Shaping a nanobody against ribosomal protein uS9

The target is uS9, a protein of the small ribosomal subunit. The site combines two loop stretches, one rich in glycine and one in threonine, with neighbouring strands and helices. All structures here are computed, and whether a substitution helps or hurts binding is a prediction that no measurement has checked.

Target sequence: MAQVQYAGTGRRKNSVARVRLVPGTGKITMNGKDVRDYLPYENLITDLSQPFGITETTGSYDVLVNVNGGGFSGQAGATRHGIARALLTVDPDFRGPLKKAGMLTRDPRMKERKKYGLKKARKASQFSKR

Starting nanobody: EVQLVESGGGVVQPGGSLRLSCAASGSTIRGYVMAWYRQAPGKQRELVALININGKRYSADSVKGRFTISRVNAKDTVYLQMNSLRPEDTALYYCYMGLPYGRPGAEYWGQGTLVTVSS

Structure prediction before any mutation:
Amino acid sequence: MAQVQYAGTGRRKNSVARVRLVPGTGKITMNGKDVRDYLPYENLITDLSQPFGITETTGSYDVLVNVNGGGFSGQAGATRHGIARALLTVDPDFRGPLKKAGMLTRDPRMKERKKYGLKKARKASQFSKR
Amino acid sequence: EVQLVESGGGVVQPGGSLRLSCAASGSTIRGYVMAWYRQAPGKQRELVALININGKRYSADSVKGRFTISRVNAKDTVYLQMNSLRPEDTALYYCYMGLPYGRPGAEYWGQGTLVTVSS
């Protein structure tokens, strides 16, 4: 019997993450590496795993991610988005909580939204020149 | 210092039932993912059932409807209720305790309890 997999693609800036969830104990693999060998900051791991806390599925799935483009922050955001979309295939009733928490939308590309502090610094620079 | 001790294995006829227990010492199980794995001779270890930190359960398709995992955090114990046992369920059953999103190797394994299903 083939192992059950739930898939979702996430996007953030120039990053695209193809996410697969399989039943498991919470191991996260990105581009063939453990997540801590791939991402340099713990807060990125906390951020990308948020959908599991929202849906009370922390520790129910291992996560397999193929990600490309952008930097580590964008790739973590794309992964978070992909996890949220994959969770919709697990249980459609997760849509409400995930949508309310903002996990199902990537940041608007038309307006450069601040990524963890940097975009507000850019916007603050514009304000300071007034 | 953290130890997992399985019990409840044995020999049973097809169609029978067993309940496996796994008692943790040296740590609370609260906050950990608890799971049962099994390994039959010549095969790789496979996940049988898990129960996450919120109490949500998963059972592999091969045992779905027959095996049920449960946890009692106050006793630091996890159980596997095994019903309608089949010869293919014969294996060494291991208890697993791990932190979700933990570092590789930040997990504990029991020594295993043997389940034999034979006519």

Numbering runs sequentially along each chain, not by an antibody scheme. Every substitution is in the nanobody, and each step is made on the baseline, the best design so far.

Is the interaction likely to be reinforced by valine 33 to histidine with lysine 56 to tyrosine? No, it is likely to be badly undermined. In the baseline, Val33 of CDR1 rests on target Thr25 and Gly59, while Lys56 of CDR2 lies against target Glu56 and hydrogen-bonds to the backbone of target Thr55. The variant has no reliable bound structure, so crowding by either new ring is only a guess.

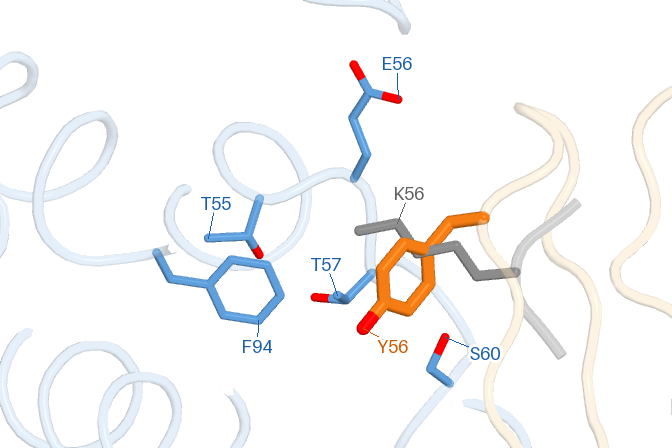
Lysine 56 to tyrosine near target Thr55 and Glu56, with the old side chain gray, the new one orange and target residues blue. These views use one predicted model apiece and draw its polar contacts as dashes; the text follows the consensus of the predictions, so the two can differ.

If a variant with tyrosine 96 to phenylalanine and glycine 102 to glutamate were built, would it beat the baseline? Probably not; they would be about even. In CDR3, Phe96 still touches target Thr25 but cannot hydrogen-bond to it as tyrosine does. Glu102 only grazes the target, while nearby Arg103 gains a salt bridge to target Asp37. Loss and gain may cancel, and the baseline stays.

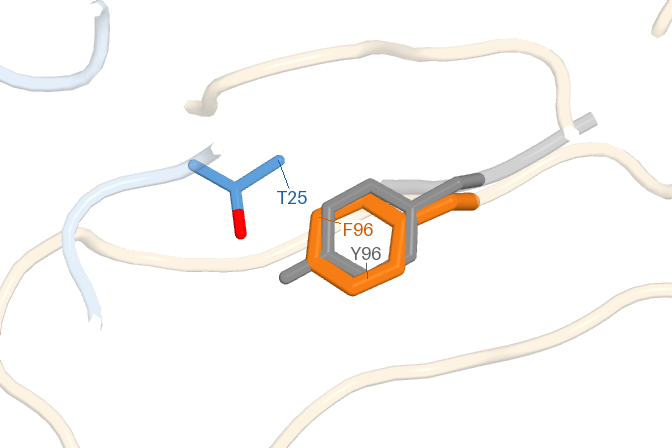
Tyrosine 96 to phenylalanine beside target Thr25.

How does tyrosine 101 to phenylalanine change binding? It is predicted to boost it. Both rings sit against target Gly26, Ile28, Ser49, Phe52 and Thr58, with backbone hydrogen bonds to target Gly26 and Arg36. The unchanged contacts do not explain the gain, but the tyrosine hydroxyl has no evident partner, and burying an unpaired polar group is costly. Phe101 joins the baseline.

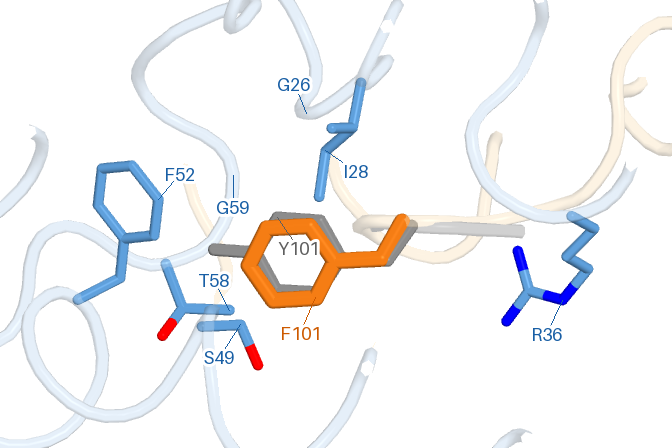
Tyrosine 101 to phenylalanine among target Gly26, Ile28, Ser49, Phe52 and Thr58.

Is it true that asparagine 52 to leucine, leucine 99 to isoleucine and glycine 102 to glutamine would impair recognition? True; severe impairment is predicted. Asn52 of CDR2 hydrogen-bonds to target Ser60 and the backbone of target Glu56 and Thr58, whereas Leu99 and Gly102 scarcely reach the target. Leucine's side chain cannot make such bonds, so it is the natural suspect, though the variant yields no dependable structure to inspect.

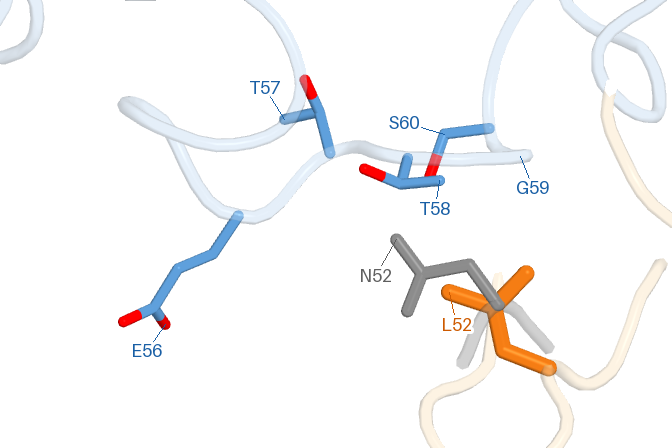
Asparagine 52 to leucine beside the target loop from Glu56 to Ser60.

Are lysine 56 to serine, tyrosine 58 to leucine and tyrosine 96 to histidine likely to reinforce the interaction? No, they are likely to weaken it greatly. Lys56 now only brushes the target, but Tyr58 leans on target Pro23 and Tyr96 bonds to target Thr25. Replacing both tyrosines may remove useful support; with no trustworthy placement of the variant, the cause stays open.

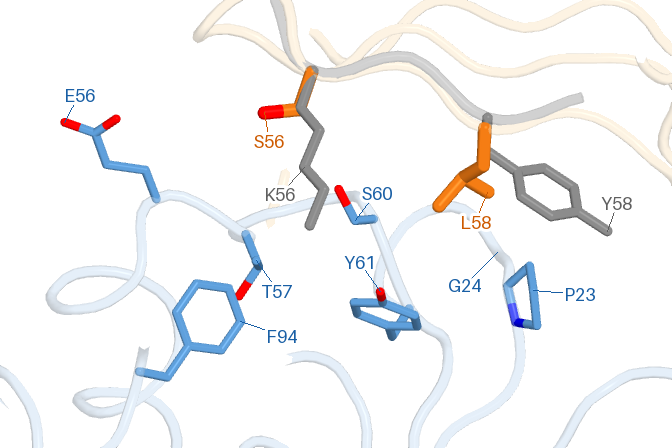
Tyrosine 58 to leucine and lysine 56 to serine, laid onto the earlier design's pose, near target Pro23, Glu56 and Ser60.

Would a variant with asparagine 54 to tyrosine and glycine 102 to serine outdo the baseline? Most likely, yes. Asn54 touches target Glu56, and the larger Tyr54 also reaches target Thr58. Ser102 hydrogen-bonds to target Lys27 through both backbone and side chain, where glycine made only glancing contact. Arg103 adds a backbone bond to that lysine and salt bridges to target Asp34 and Asp37, suggesting a better seated CDR3. Both substitutions are carried forward, their separate shares unknown.

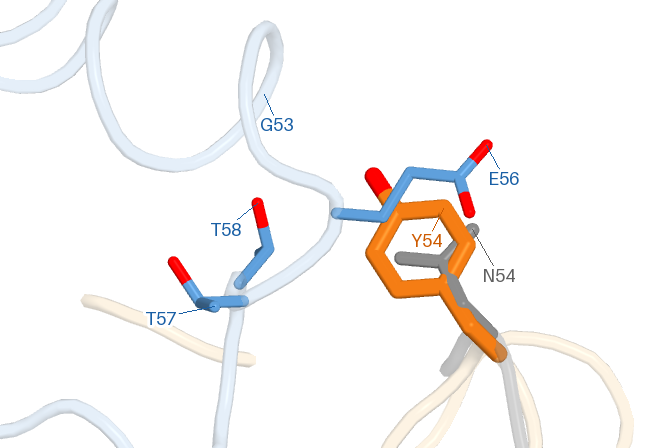
Asparagine 54 to tyrosine near target Glu56 and Thr58.

What do asparagine 52 to tyrosine, arginine 103 to tryptophan and proline 104 to phenylalanine do to binding? They are predicted to erode it sharply. Large rings replace Asn52, which bonds to target Ser60, Arg103, which pairs with the two target aspartates, and Pro104, which rests on target Asp34. No credible complex emerges, plausibly because these polar surfaces lose their partners.

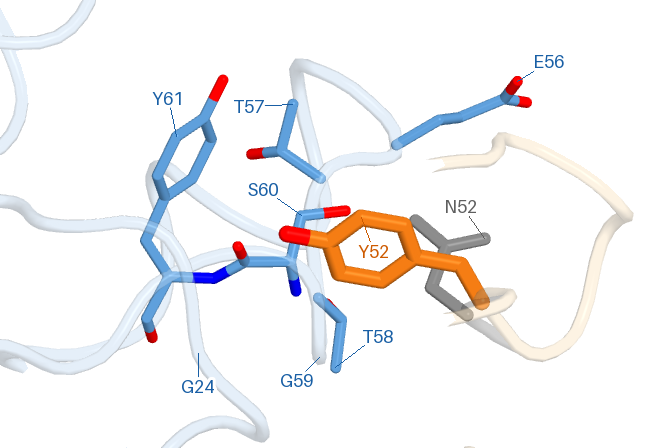
Asparagine 52 to tyrosine, laid onto the earlier design's pose, near target Gly59 and Ser60.

Is it true that tyrosine 54 to asparagine, arginine 57 to isoleucine and serine 102 to glycine would impair recognition? Yes, impairment is expected. Position 54 lets go of target Thr58, positions 102 and 103 lose their bonds to target Lys27, and Arg103 parts from target Asp34. Neither residue at 57 holds the target steadily, so undoing the two earlier substitutions is the likelier cause.

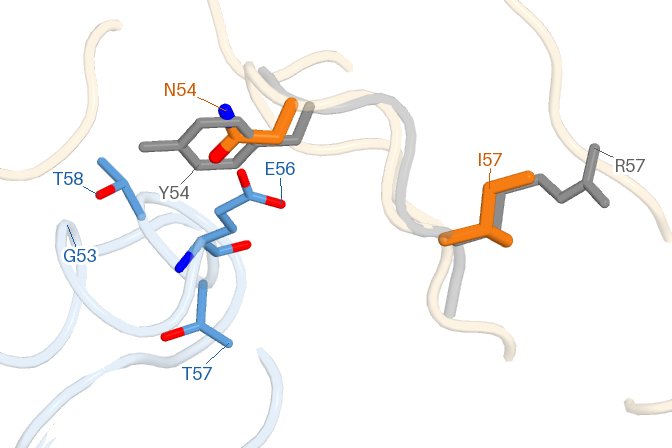
Tyrosine 54 to asparagine and arginine 57 to isoleucine, with target Glu56 and Thr58.

Is the interaction likely to gain from serine 102 to glutamine with arginine 103 to lysine? No, it is likely to suffer. Both positions lose their hydrogen bonds to target Lys27, and Lys103 forms neither of arginine's salt bridges. Positive charge alone seems insufficient, perhaps because arginine's broad tip spans two carboxylates more easily, though Gln102 may also displace the loop.

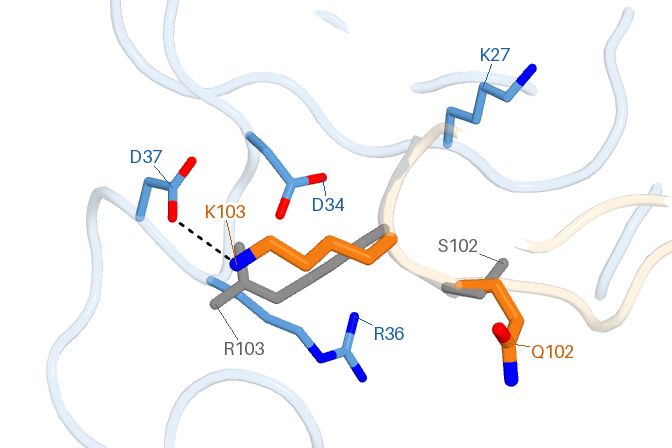
Arginine 103 to lysine and serine 102 to glutamine near target Lys27, Asp34, Arg36 and Asp37.

Would valine 33 to threonine, tyrosine 54 to aspartate and glycine 105 to threonine beat the baseline? Probably not; the variant would fall far short. Thr33 keeps valine's contacts and adds a hydrogen bond to the backbone of target Gly59, and position 105 stays clear of the target. But Asp54 puts a negative charge beside target Glu56, and Ser102 and Arg103 release target Lys27. Repulsion and the lost bonds plausibly outweigh the new one.

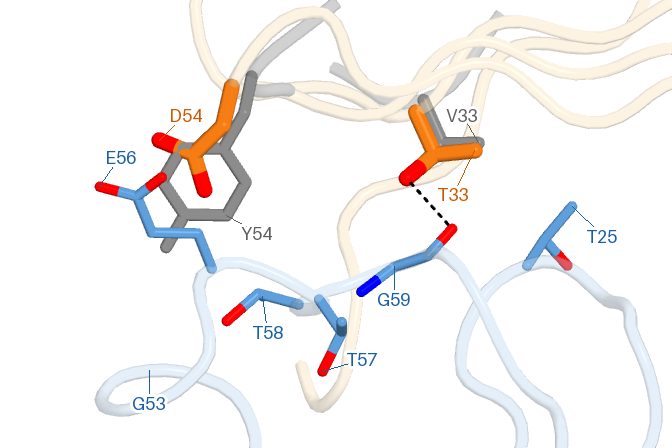
Valine 33 to threonine and tyrosine 54 to aspartate near target Thr25, Glu56 and Gly59.

How do tyrosine 54 to tryptophan, serine 102 to arginine and arginine 103 to tyrosine affect binding? The prediction is a steep decline. They enlarge the ring lying on target Glu56 and Thr58 and replace both residues that hold target Lys27, removing the charge that pairs with the target aspartates. The variant cannot be placed reliably, so tryptophan's own effect is unknown.

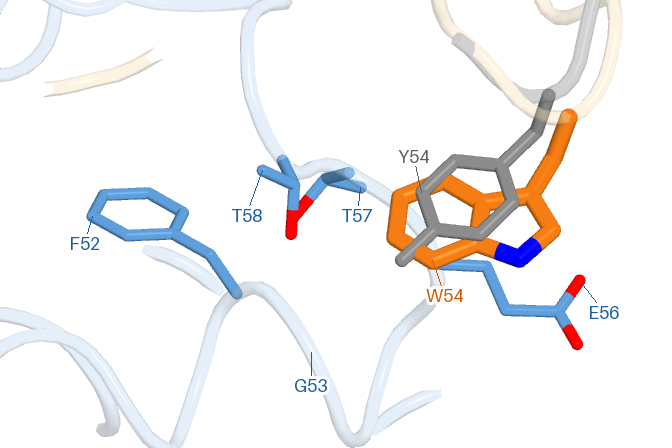
Tyrosine 54 to tryptophan near target Glu56 and Thr58.

Is it true that serine 102 to threonine would impair recognition? True, by prediction. Threonine keeps a hydroxyl, yet the hydrogen bonds from positions 102 and 103 to target Lys27 disappear. Its extra methyl group may obstruct the close approach or disfavor the loop's shape. This lone substitution shows that offering a hydroxyl is not enough here.

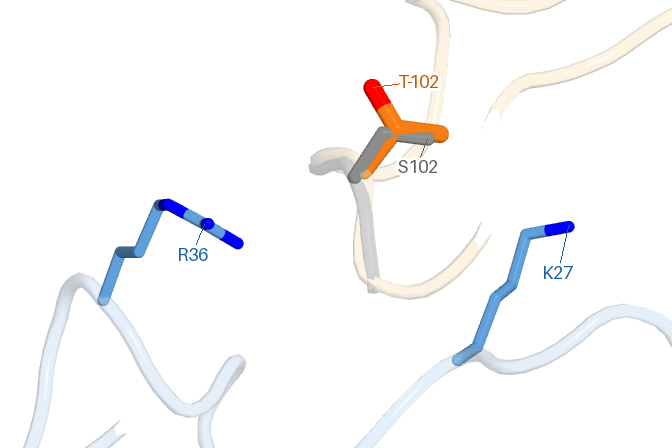
Serine 102 to threonine near target Lys27 and Arg36.

Is tyrosine 54 to phenylalanine likely to reinforce the interaction? No, it likely leaves it about as is. Either ring lies on target Glu56 and Thr58, so the hydroxyl appears dispensable. The baseline keeps Tyr54.

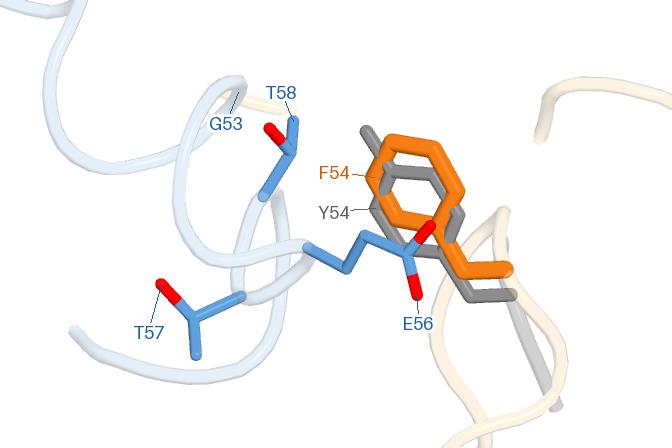
Tyrosine 54 to phenylalanine beside target Glu56 and Thr58.

If leucine 50 to isoleucine, phenylalanine 101 to leucine and serine 102 to threonine were combined, would they beat the baseline? Probably not; they would trail it widely. Ile50 touches target Gly24 just as leucine does. Leu101, however, no longer reaches target Ser49 or Phe52 and loses the backbone bond to target Arg36, while the bonds to target Lys27 vanish again. The drop exceeds that of Thr102 alone, suggesting that leucine underfills the pocket.

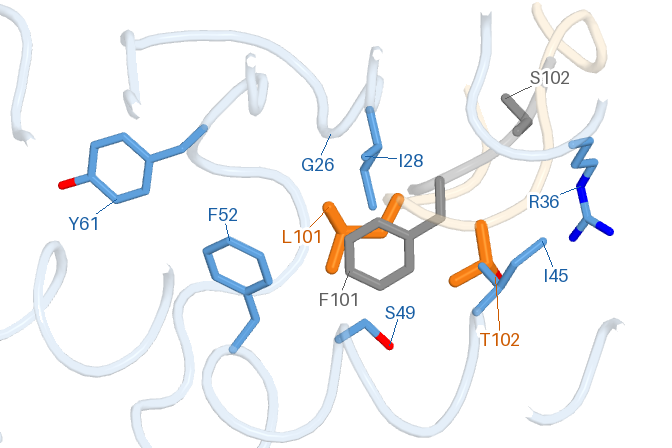
Phenylalanine 101 to leucine and serine 102 to threonine, with target Ile28, Arg36, Ser49 and Phe52.

What happens to binding with tyrosine 54 to aspartate and proline 100 to alanine? It is expected to erode heavily. Tyr54 and Pro100 both rest on target Thr58 in the baseline, and the variant finds no convincing bound arrangement. Aspartate may again repel target Glu56, and alanine may loosen CDR3 just ahead of Phe101.

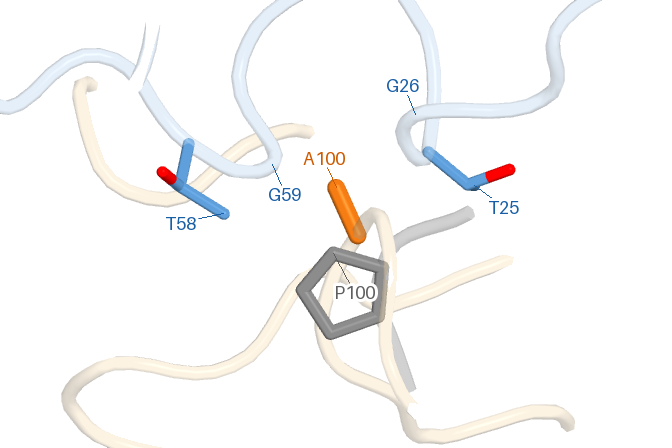
Proline 100 to alanine near target Thr58 and Gly59.

Is it true that tyrosine 96 to phenylalanine with phenylalanine 101 to isoleucine would impair recognition? Yes, a large loss is predicted. Phe96 gives up the hydrogen bond to target Thr25, and Ile101 merely skims the pocket, without either backbone bond. Ser102 also leaves target Lys27, and Ile53 leaves target Thr58. Since Phe96 was tolerated in an earlier pairing, the short, branched isoleucine is the likelier culprit.

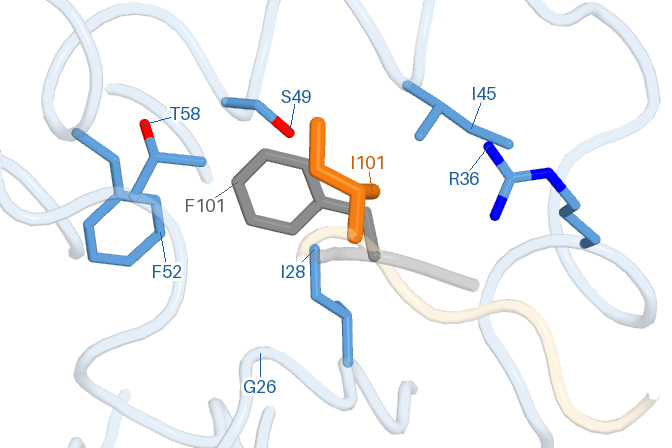
Phenylalanine 101 to isoleucine among target Gly26, Ile28, Ser49 and Phe52.

Are leucine 50 to valine, isoleucine 53 to leucine and lysine 56 to arginine likely to reinforce the interaction? Yes, reinforcement is likely. Arg56 settles against target Thr57, where lysine had no lasting contact, and Leu53 keeps isoleucine's contact with target Thr58. Val50 draws back from target Gly24, Tyr54 from target Thr58, and Phe101 no longer presses on target Gly26, though their backbone bond remains. These mixed changes do not clearly explain the gain, and all three substitutions are kept.

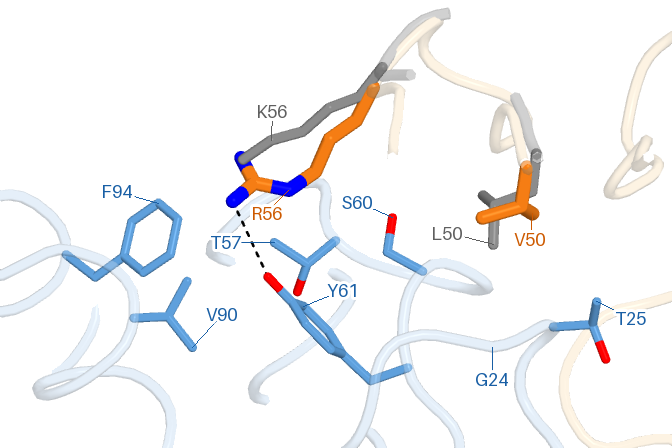
Lysine 56 to arginine and leucine 50 to valine near target Gly24, Thr25 and Thr57.

That variant is the best overall, predicted to bind far better than the start. It carries Val50, Leu53, Tyr54, Arg56, Phe101 and Ser102.

Final nanobody: EVQLVESGGGVVQPGGSLRLSCAASGSTIRGYVMAWYRQAPGKQRELVAVINLYGRRYSADSVKGRFTISRVNAKDTVYLQMNSLRPEDTALYYCYMGLPFSRPGAEYWGQGTLVTVSS

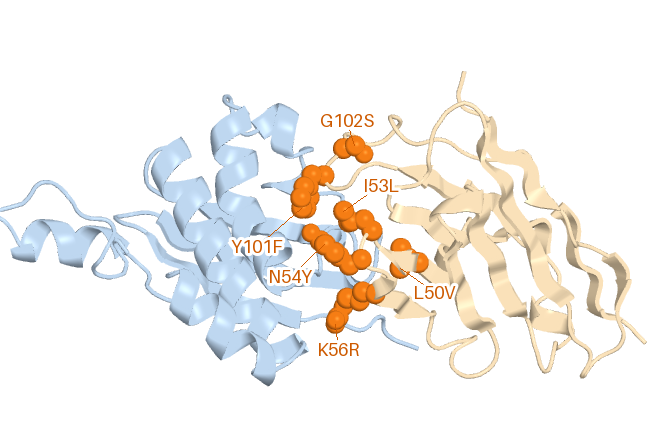
The whole final complex, with the target pale blue, the nanobody pale orange and the side chains that differ from the start as orange spheres.

The predictions favor a CDR3 built around three residues: phenylalanine at 101 to fill the pocket by target Ile28 and Phe52, a small serine at 102 to bond to target Lys27, and arginine at 103 to pair with target Asp34 and Asp37. In CDR2 they favor asparagine at 52 for the target loop around Ser60 and either tyrosine or phenylalanine at 54, with Val50, Leu53 and Arg56 supported only as a group. They argue against aliphatic residues at 101, threonine at 102 and, less directly, loss of Arg103, greasy side chains at 52 and a negative charge facing target Glu56.